Tuning an antibody Fv against an archaeal ArsR-type protein

The target is an HTH arsR-type domain-containing protein from Archaea.

Target sequence: MLKAKVFKALSDPVRLKILTHLRNGEKCVCEIVPYIGIPQPLVSRHLAILKRCGLVKNRKMGNRRLYFVTDPAIFKIIDAVNDDLLSALLKHAVEQIV

Starting Fv, numbered sequentially along each chain: VH: DVQLQESGPGLVKPSQSLSLTCSVTGYTSTPGTVLNWIRQFPGNKLEWMGYIASGRYVSYNPSLKNRVSITRDTSKNQFFLKLNSVTAEDTARYYCTRNRSSSIYWGQGTLVTVSA VL: DIVMTQSQKFMSTSVGDRVSITCKASQNVDLELAWYQQKPGQSPKLLIYSATNRYTGVPDRFTGSGSGTDFTLTINNMKSEDLADYFCQQMYKSHRTFGAGTKLELK

The two are predicted to dock like this:
Amino acid sequence: MLKAKVFKALSDPVRLKILTHLRNGEKCVCEIVPYIGIPQPLVSRHLAILKRCGLVKNRKMGNRRLYFVTDPAIFKIIDAVNDDLLSALLKHAVEQIV
Amino acid sequence: DVQLQESGPGLVKPSQSLSLTCSVTGYTSTPGTVLNWIRQFPGNKLEWMGYIASGRYVSYNPSLKNRVSITRDTSKNQFFLKLNSVTAEDTARYYCTRNRSSSIYWGQGTLVTVSA
Amino acid sequence: DIVMTQSQKFMSTSVGDRVSITCKASQNVDLELAWYQQKPGQSPKLLIYSATNRYTGVPDRFTGSGSGTDFTLTINNMKSEDLADYFCQQMYKSHRTFGAGTKLELK
């Protein structure tokens, strides 16, 4: 698994939001869809992308499909892009615009 | 249903280590379960200490300055808190919690007093 | 760190009142917010998860609202059994943080 493949999977606001929601434990699609607030086929596409790169898995529980993060160490990467860093980067970007 | 029970010494001397066990019964083996340690000080302030998740991944409260460790024994369905170099300020009721789906289960908590 | 502020430590109320308890996060936590009720001598009990969803068995007089940074727990038709401490908790970041709590008291 190339590093670029992992960062490509993380480079989407919906997928980041899904991962943040799953930080608190496994969730069914029935919980994820209303939380994200976009149509289920689009959520399912994002979940498929995350699953394909190994960031999430699912398991069956009765008639429900539960998603969970495979290796929570991914959150060290996500959390490193914190609000202080984002504010600093925005400041530098704005300073380049006259 | 799943139950959590904290156990360990109720009295610990300053500079020693506090060691607690959380026993999980009702065996719900899920890869998406998150297990936390949380303490409540006199005056009711709640502080998250850390969690252990899938595999042996841990995340700790940075304010505990690497004094904390959380481990598990999968064969006994137990997980553990160790807090080193305790002072009277570590006197609190210690809880273990289990997050699964939309459920958050709390143990009864165990009071630990740090006193000479 | 995300600081969770419950601006009122105490709230005086009467049976039958509508009570609103607020919680403000220092930065966006989306909907990753839980509300707990704690009665004396008991562990906290989950009332609301994901900011707005009642946990199983929680009476419908409890409602959660808000998103992002501003959250409210509302108790409609307050009952004597609702006299307790109420805490919010964000679970948006790995470092979970709690509000200091709001204690409901009788007038």
């Amino acid at each position: 698994m190339l590093k670029a493949k992992v960062f490509k999977a993380l480079s989407d606001p919906v997928r980041l939001k899904i991962l943040t929601h799953l930080r608190n434990g496994e969730k069914c699609v029935c919980e994820i869809v209303p939380y994200i607030g976009i149509p289920q086929p689009l959520v399912s596409r994002h979940l498929a992308i995350l699953k394909r790169c190994g960031l999430v898995k699912n398991r069956k529980m009765g008639n429900r499909r539960l998603y969970f993060v495979t290796d929570p160490a991914i959150f060290k990467i996500i959390d490193a892009v914190n609000d202080d860093l984002l504010s600093a980067l925005l400041k530098h970007a704005v300073e380049q615009i006259v | 249903d799943v139950q959590l029970q904290e156990s360990g010494p109720g009295l610990v001397k300053p500079s020693q280590s506090l060691s607690l066990t959380c026993s999980v019964t009702g065996y719900t083996s899920t890869p998406g379960t998150v297990l936390n340690w949380i303490r409540q000080f006199p005056g009711n302030k709640l502080e998250w200490m850390g969690y252990i998740a899938s595999g042996r991944y841990v995340s700790y409260n940075p304010s505990l300055k690497n004094r904390v460790s959380i481990t598990r024994d999968t064969s006994k369905n137990q997980f553990f808190l160790k807090l080193n170099s305790v002072t009277a300020e570590d006197t609190a009721r210690y809880y273990c919690t289990r997050n699964r789906s939309s459920s958050i289960y709390w143990g009864q908590g165990t009071l630990v007093t740090v006193s000479a | 760190d995300i600081v969770m502020t419950q601006s009122q430590k105490f709230m005086s109320t009467s049976v039958g009142d509508r009570v609103s308890i607020t919680c403000k996060a220092s930065q966006n936590v989306d909907l990753e917010l839980a509300w707990y009720q704690q009665k004396p001598g008991q562990s906290p009990k989950l009332l609301i998860y994901s900011a707005t969803n009642r946990y199983t068995g929680v009476p419908d007089r409890f409602t959660g609202s808000g998103s992002g940074t501003d959250f409210t727990l509302t108790i409609n038709n307050m009952k004597s059994e609702d006299l307790a401490d109420y805490f919010c908790q964000q679970m948006y970041k790995s470092h979970r943080t709690f509000g200091a709590g709001t204690k409901l008291e009788l007038k």

All structures and binding changes here are computed rather than measured, and reflect how a model judges each variant's interface.

What happens when the light-chain mutation L31V shortens a leucine in CDR-L1?

Prediction: The variant underperforms the starting design in silico. Light-chain L31 rests against the ring of target Y35, and with valine the model cannot place the binder reliably. The shorter side chain may fail to reach that ring, though there is no dependable structure to check. The starting design remains the current lead.

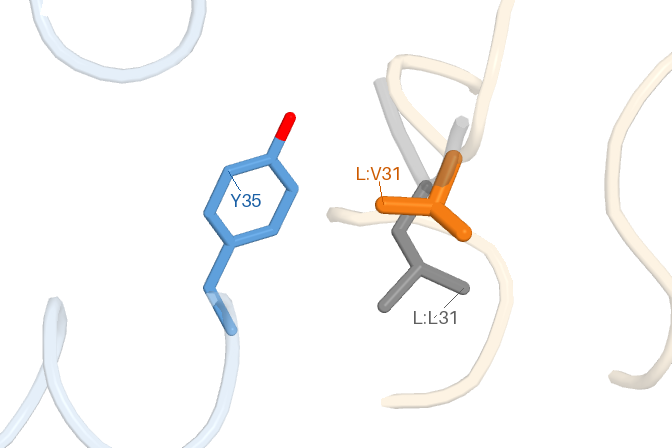
Light-chain L31V beside target Y35, with the old side chain in gray, the new one in orange and the target in blue. Here and below, any dashes link polar atoms that lie close in one sampled model; the discussion ignores those that don't recur across predictions.

Does it matter if heavy-chain Y57F takes the hydroxyl off a tyrosine in CDR-H2?

Prediction: Modelled binding is about the same. Both rings lie against target P72, A73 and K76, which suggests that the hydroxyl adds little in this setting. The mutation is not kept.

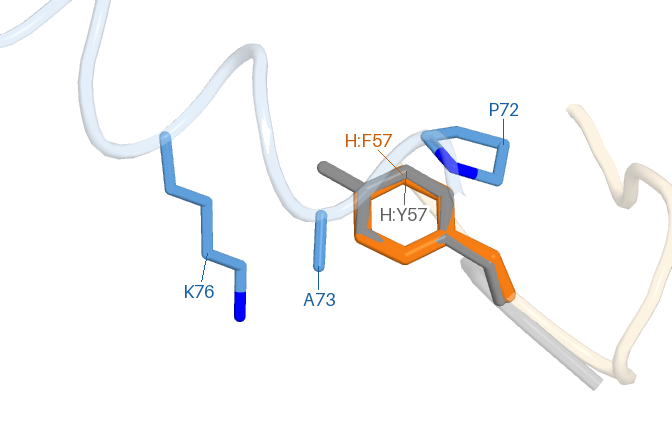
Heavy-chain Y57F with target P72, A73 and K76.

How does CDR-L3 respond to a proline, in light-chain Y92P?

Prediction: This mutation is predicted to weaken binding greatly. Light-chain Y92 leans on target T20 and hydrogen-bonds through its backbone to target R23, while the variant yields no trustworthy arrangement of the complex. Proline both removes the aromatic ring and restricts the backbone, so it could disturb either contact. The tyrosine stays.

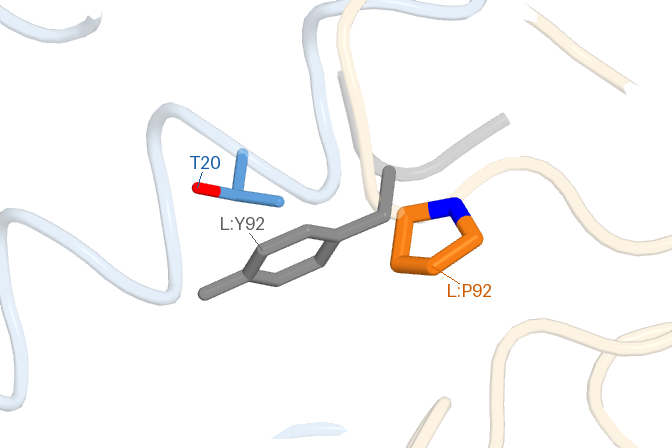
Light-chain Y92P next to target T20.

What does a longer, positively charged side chain do in CDR-L2, with light-chain N53R?

Prediction: Computed binding hardly moves. Light-chain N53 has no consistent partner, and arginine only grazes target P34. Elsewhere, heavy-chain N99 gains a hydrogen bond to the backbone of target N24, while heavy-chain P31 and R100 lose their packing against target R59 and E26, respectively. These shifts may cancel out, and the current lead is unchanged.

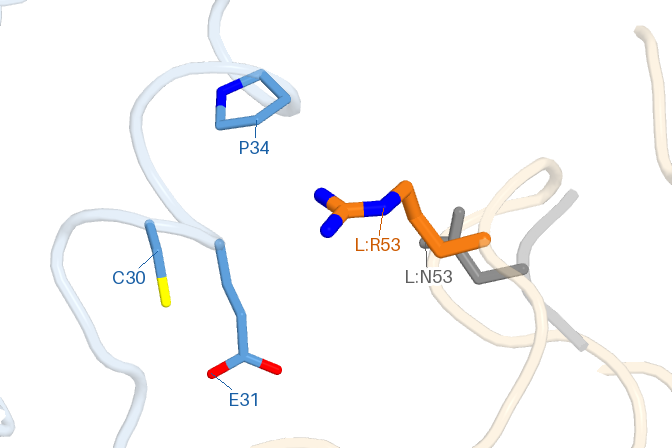
Light-chain N53R near target C30, E31 and P34.

Suppose CDR-H1 and CDR-L3 change together, as heavy-chain P31V + light-chain S94E. What follows?

Prediction: The pair is predicted to strengthen binding, and this variant becomes the current lead. Light-chain S94 offers target R23 a hydrogen bond, which glutamate turns into a salt bridge. Heavy-chain V31 sits against target R59 and F68 just as proline does. Nearby, heavy-chain V34 comes into contact with target N24, and heavy-chain T30 lets go of target R59. Pairing a carboxylate with the arginine is a plausible source of the gain, but this variant alone cannot divide the credit between the mutations.

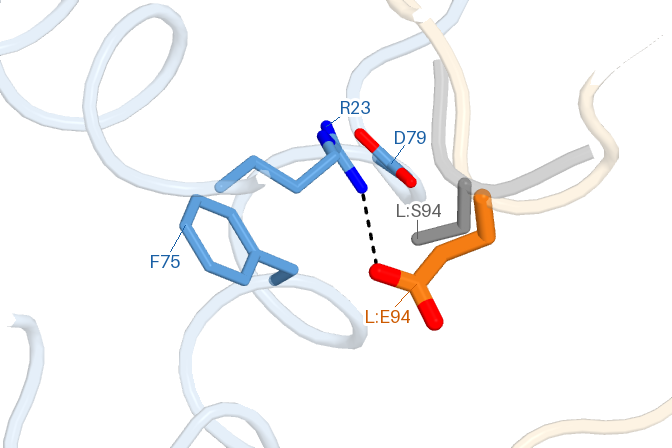
Light-chain S94E among target R23, F75 and D79.

What about heavy-chain G32S + Y57I, which gives a CDR-H1 glycine a side chain and swaps the CDR-H2 ring for a branched aliphatic group?

Prediction: The variant is predicted to bind far worse, and it is dropped. In the current lead, heavy-chain G32 forms a backbone-to-backbone hydrogen bond with target E26, and heavy-chain Y57 covers target P72, A73 and K76. With both replaced, the model settles on no reliable binding mode. Serine might strain the loop, or isoleucine might fit the patch poorly, and the two effects cannot be separated here.

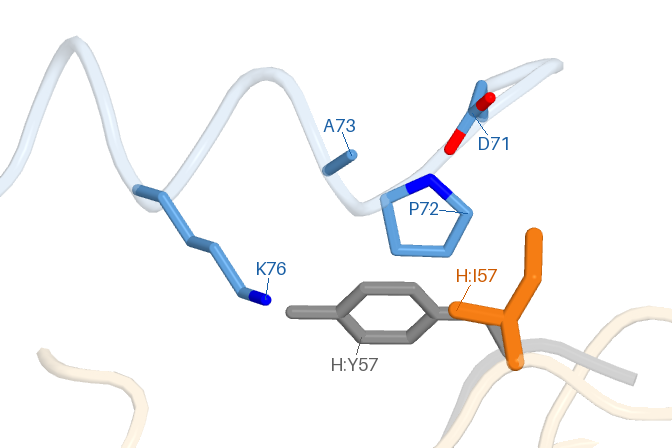
Heavy-chain Y57I with target D71, P72, A73 and K76.

And if the same tyrosine alone becomes an aspartate, in heavy-chain Y57D?

Prediction: Aspartate is predicted to diminish binding sharply. The ring that meets target P72, A73 and K76 is gone, and the modelled complex is too uncertain to show new contacts. A short carboxylate probably offers too little surface to the proline, and it may also be repelled by target D71. The current lead stands.

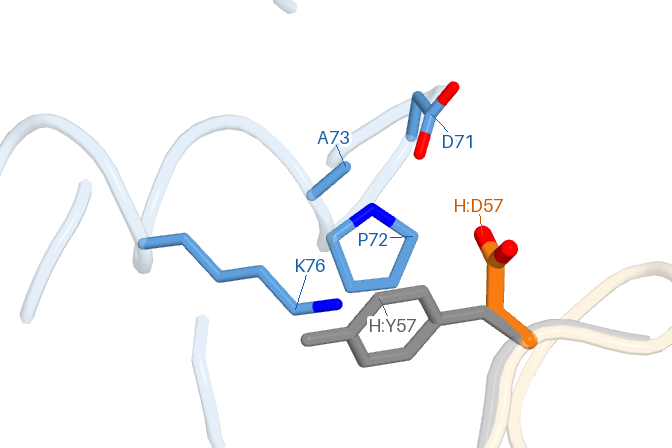
Heavy-chain Y57D alongside target D71, P72, A73 and K76.

How does the opposite charge fare there, with heavy-chain Y57R?

Prediction: The variant comes out level with the current lead in silico. Arginine keeps the contact with target P72, gives up A73 and K76, and both lies against target D71 and forms a salt bridge with it. Heavy-chain Y27 also meets target M61, and light-chain E94 draws against target R23. The long side chain and its charge seem to make up for the ring without surpassing it, so the mutation is set aside.

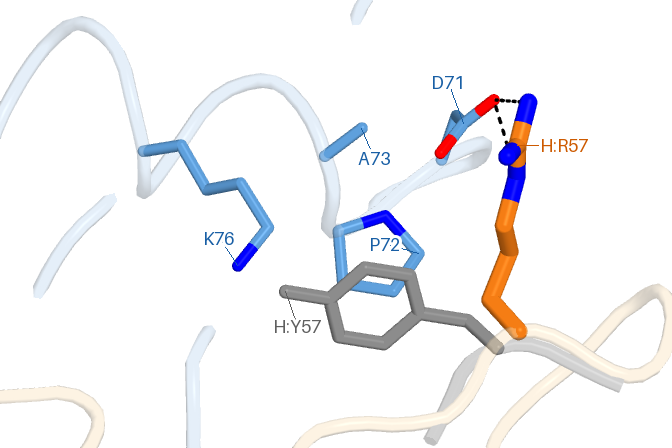
Heavy-chain Y57R shown with target D71, P72, A73 and K76.

What does heavy-chain Y57F do now that heavy-chain V31 and light-chain E94 are in place?

Prediction: This time it is predicted to boost binding, and it joins the current lead. Phenylalanine stays on target P72 and A73 but no longer reaches K76, and light-chain E94 adds packing against target R23. A purely nonpolar ring may suit the proline and alanine, although the local contacts do not clearly explain the gain. Since the same mutation is neutral in the starting design, its value appears to depend on the rest of the binder.

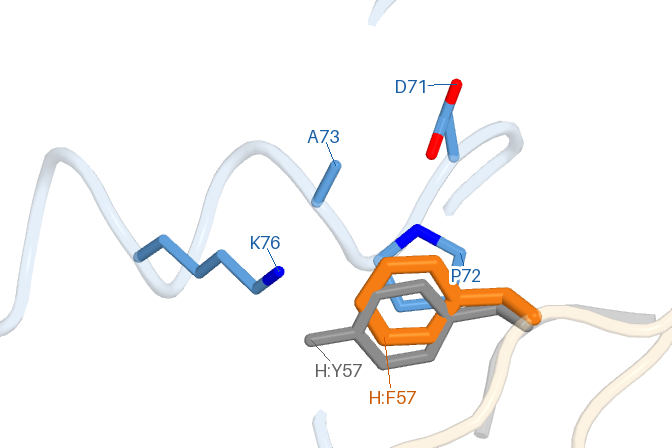
Heavy-chain Y57F beside target D71, P72, A73 and K76.

What comes of returning to serine in CDR-L3, through light-chain E94S?

Prediction: The reversion is predicted to weaken binding. In the current lead, light-chain E94 forms its salt bridge with target R23, nestles against R23 and F75, and has a backbone hydrogen bond to target D79. Serine manages only a hydrogen bond to R23. New hydrogen bonds from heavy-chain S101 to target K27 and from light-chain E32 to target N24 do not make up the difference. This variant isolates the glutamate and supports a contribution of its own, so E94 is retained.

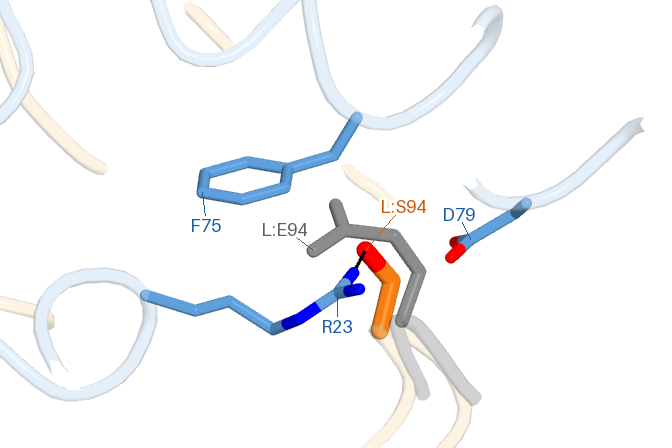
Light-chain E94S with target R23, F75 and D79.

Further along that loop, what is the effect of trading arginine for an aromatic ring, in light-chain R96Y?

Prediction: The variant underperforms by a wide margin in silico and is discarded. Light-chain R96 lies along target R23 and hydrogen-bonds to target N24. Tyrosine makes a hydrogen bond to R23 but loses the link to N24, and light-chain E94 stops packing against target R23 and F75. The rigid ring seems to unsettle a cluster that the flexible arginine supports.

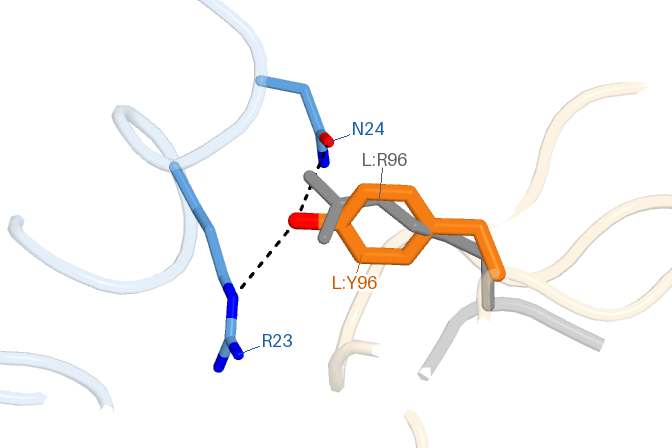
Light-chain R96Y next to target R23 and N24.

What happens when a small CDR-H2 residue becomes a large one, with heavy-chain A53Y?

Prediction: This variant is predicted to bind better, and it takes over as the current lead. Alanine only brushes target P72. Tyrosine fits against target R23, V69 and P72, and hydrogen-bonds to the backbones of target L22 and V69. Heavy-chain F57 shifts from target A73 to D71, and hydrogen bonds appear from heavy-chain S101 to target K27 and from light-chain E32 to target N24. The likely explanation is that the ring fills unused space while its hydroxyl finds backbone partners.

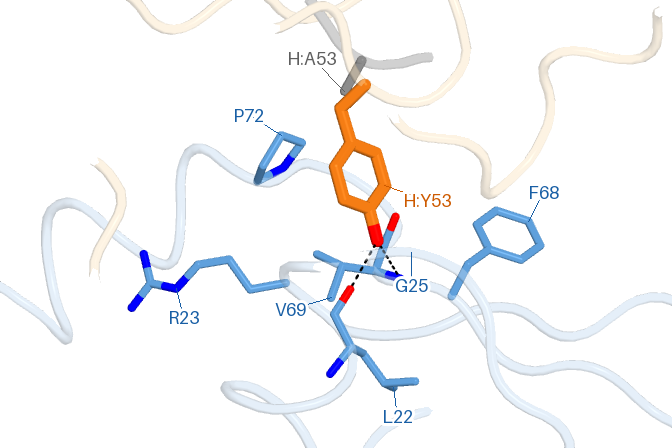
Heavy-chain A53Y among target L22, R23, G25, F68, V69 and P72.

Where does a serine in each chain take us, with heavy-chain G32S + light-chain Y92S?

Prediction: Together they are predicted to diminish binding. Heavy-chain S32 touches target E26 and F68 and hydrogen-bonds to E26, but the glycine's backbone-to-backbone bond is gone. Light-chain S92 preserves the backbone bond to target R23 while losing target T20. Heavy-chain Y27 also loses a hydrogen bond to target R59, and heavy-chain Y53 parts from target L22 and R23. Either mutation could be responsible, and neither is carried forward.

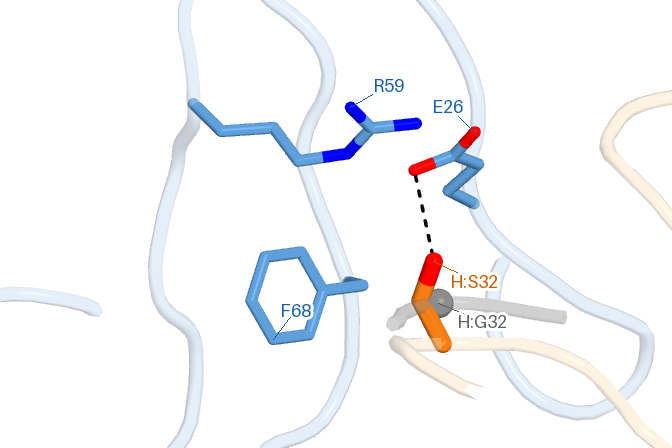
Heavy-chain G32S near target E26, R59 and F68.

How does the design take an acid in place of a CDR-H1 leucine, in heavy-chain L35E?

Prediction: No real change in binding is expected. Neither side chain makes a lasting contact with the target, which probably explains why so large a chemical change passes unnoticed. The current lead keeps its leucine.

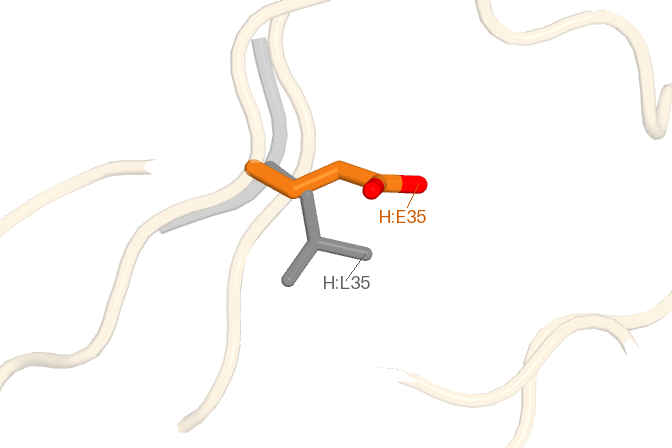
Heavy-chain L35E, with no target residue close enough to be drawn.

What if an acid in CDR-L1 becomes its neutral amide, in light-chain D30N?

Prediction: The variant is predicted to bind worse. Light-chain D30 just skims target Y35, and asparagine has no persistent contact at all. Elsewhere, light-chain E94 comes away from target F75. Such small differences do not readily account for the result, so the effect may be indirect. The aspartate stays.

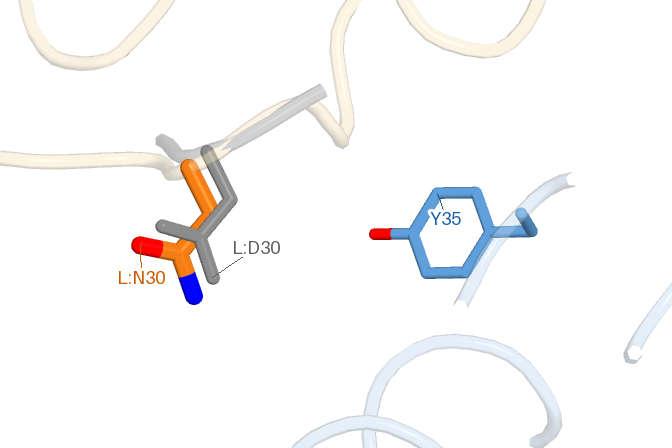
Light-chain D30N beside target Y35.

Does exchanging one ring for another in CDR-L2, with light-chain Y55H, make a difference?

Prediction: In silico, the variant roughly matches the current lead. Neither tyrosine nor histidine engages the target steadily, so there seems to be little to gain or lose. The mutation is not adopted.

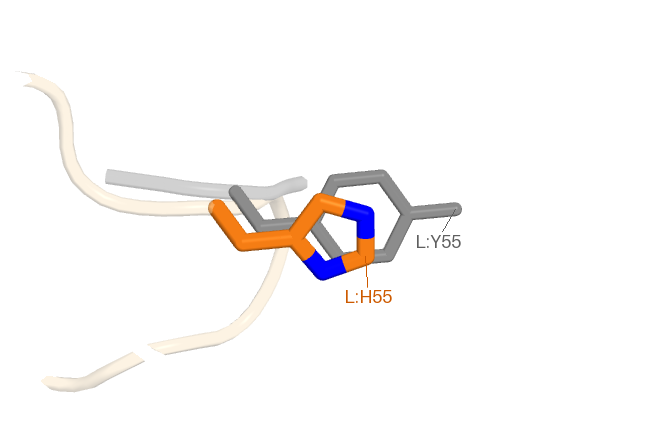
Light-chain Y55H, with no target residue near enough to show.

What should we expect from two aliphatic replacements, heavy-chain Y53I + light-chain E94A?

Prediction: The combination is predicted to weaken binding severely. Heavy-chain I53 holds on to target P72 alone, giving up the backbone bonds to target L22 and V69 and the packing against R23 and V69. Light-chain A94 scarcely reaches target R23, so the salt bridge disappears, as does the contact with target F75. Light-chain R96 also loses its hydrogen bond to the backbone of target R23. Removing the glutamate does end a close approach to the like charge of target D79, but any relief appears to be outweighed. Both mutations strip contacts from around R23, and their separate shares are unknown. The current lead is retained.

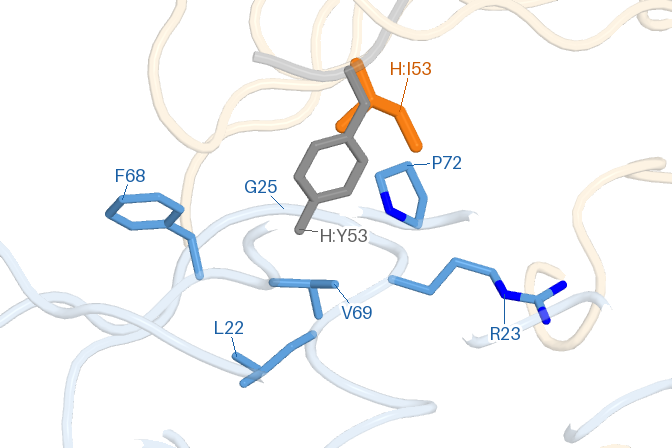
Heavy-chain Y53I among target L22, R23, G25, F68, V69 and P72.

How does CDR-H3 respond to a somewhat larger polar residue, in heavy-chain S101N?

Prediction: Binding is predicted to stay about the same. Asparagine preserves the backbone hydrogen bonds to target E26 and K27, and exchanges serine's bond to target E31 for one to the backbone of target C28. Heavy-chain S102 loses its backbone bond to target E31. The preserved backbone contacts may matter more here than the choice between these side chains. Serine is kept.

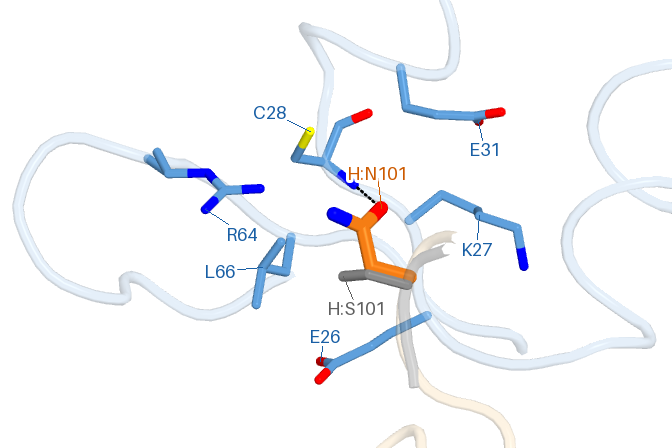
Heavy-chain S101N with target E26, K27, C28, E31, R64 and L66.

The best design overall carries heavy-chain P31V + A53Y + Y57F and light-chain S94E. It far outperforms the starting design in silico, and its interface is predicted with moderate confidence.

Final sequence: VH: DVQLQESGPGLVKPSQSLSLTCSVTGYTSTVGTVLNWIRQFPGNKLEWMGYIYSGRFVSYNPSLKNRVSITRDTSKNQFFLKLNSVTAEDTARYYCTRNRSSSIYWGQGTLVTVSA VL: DIVMTQSQKFMSTSVGDRVSITCKASQNVDLELAWYQQKPGQSPKLLIYSATNRYTGVPDRFTGSGSGTDFTLTINNMKSEDLADYFCQQMYKEHRTFGAGTKLELK

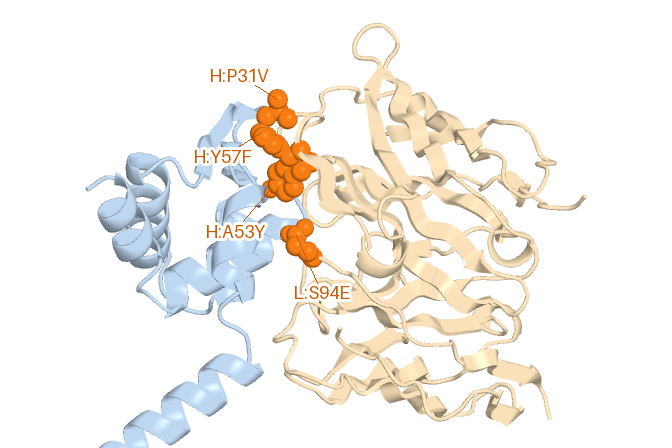
The whole final complex, with the target in pale blue, the binder in pale orange and the side chains that differ from the start as orange spheres.

So what does this target want from a binder? The predictions favor surrounding target R23 and N24 from both chains. That means a glutamate at light-chain 94 to pair with R23, an arginine at light-chain 96 to hydrogen-bond to both residues, and a tyrosine at heavy-chain 53 to fill the space beside target V69 and P72 while bonding to the backbone. At heavy-chain 57 they favor a large side chain over target P72, with phenylalanine preferred and tyrosine or arginine tolerated.

Around that center, the favored design keeps light-chain Y92 on target T20, light-chain L31 on target Y35, and light-chain E32 hydrogen-bonded to target H21, N24 and Y35. Heavy-chain V31 covers target R59 and F68, while target E26 is held by the backbones of heavy-chain G32 and S101 and the charge of heavy-chain R100.

The predictions argue against aspartate at heavy-chain 57 and, in the light chain, against asparagine at 30, valine at 31, proline at 92, serine at 94 and tyrosine at 96. Heavy-chain G32S, Y53I and Y57I and light-chain Y92S and E94A are suspect too, though each appears only in a pair. The mutations at positions with no steady hold on the target, heavy-chain 35 and light-chain 53 and 55, leave predicted binding much as it is.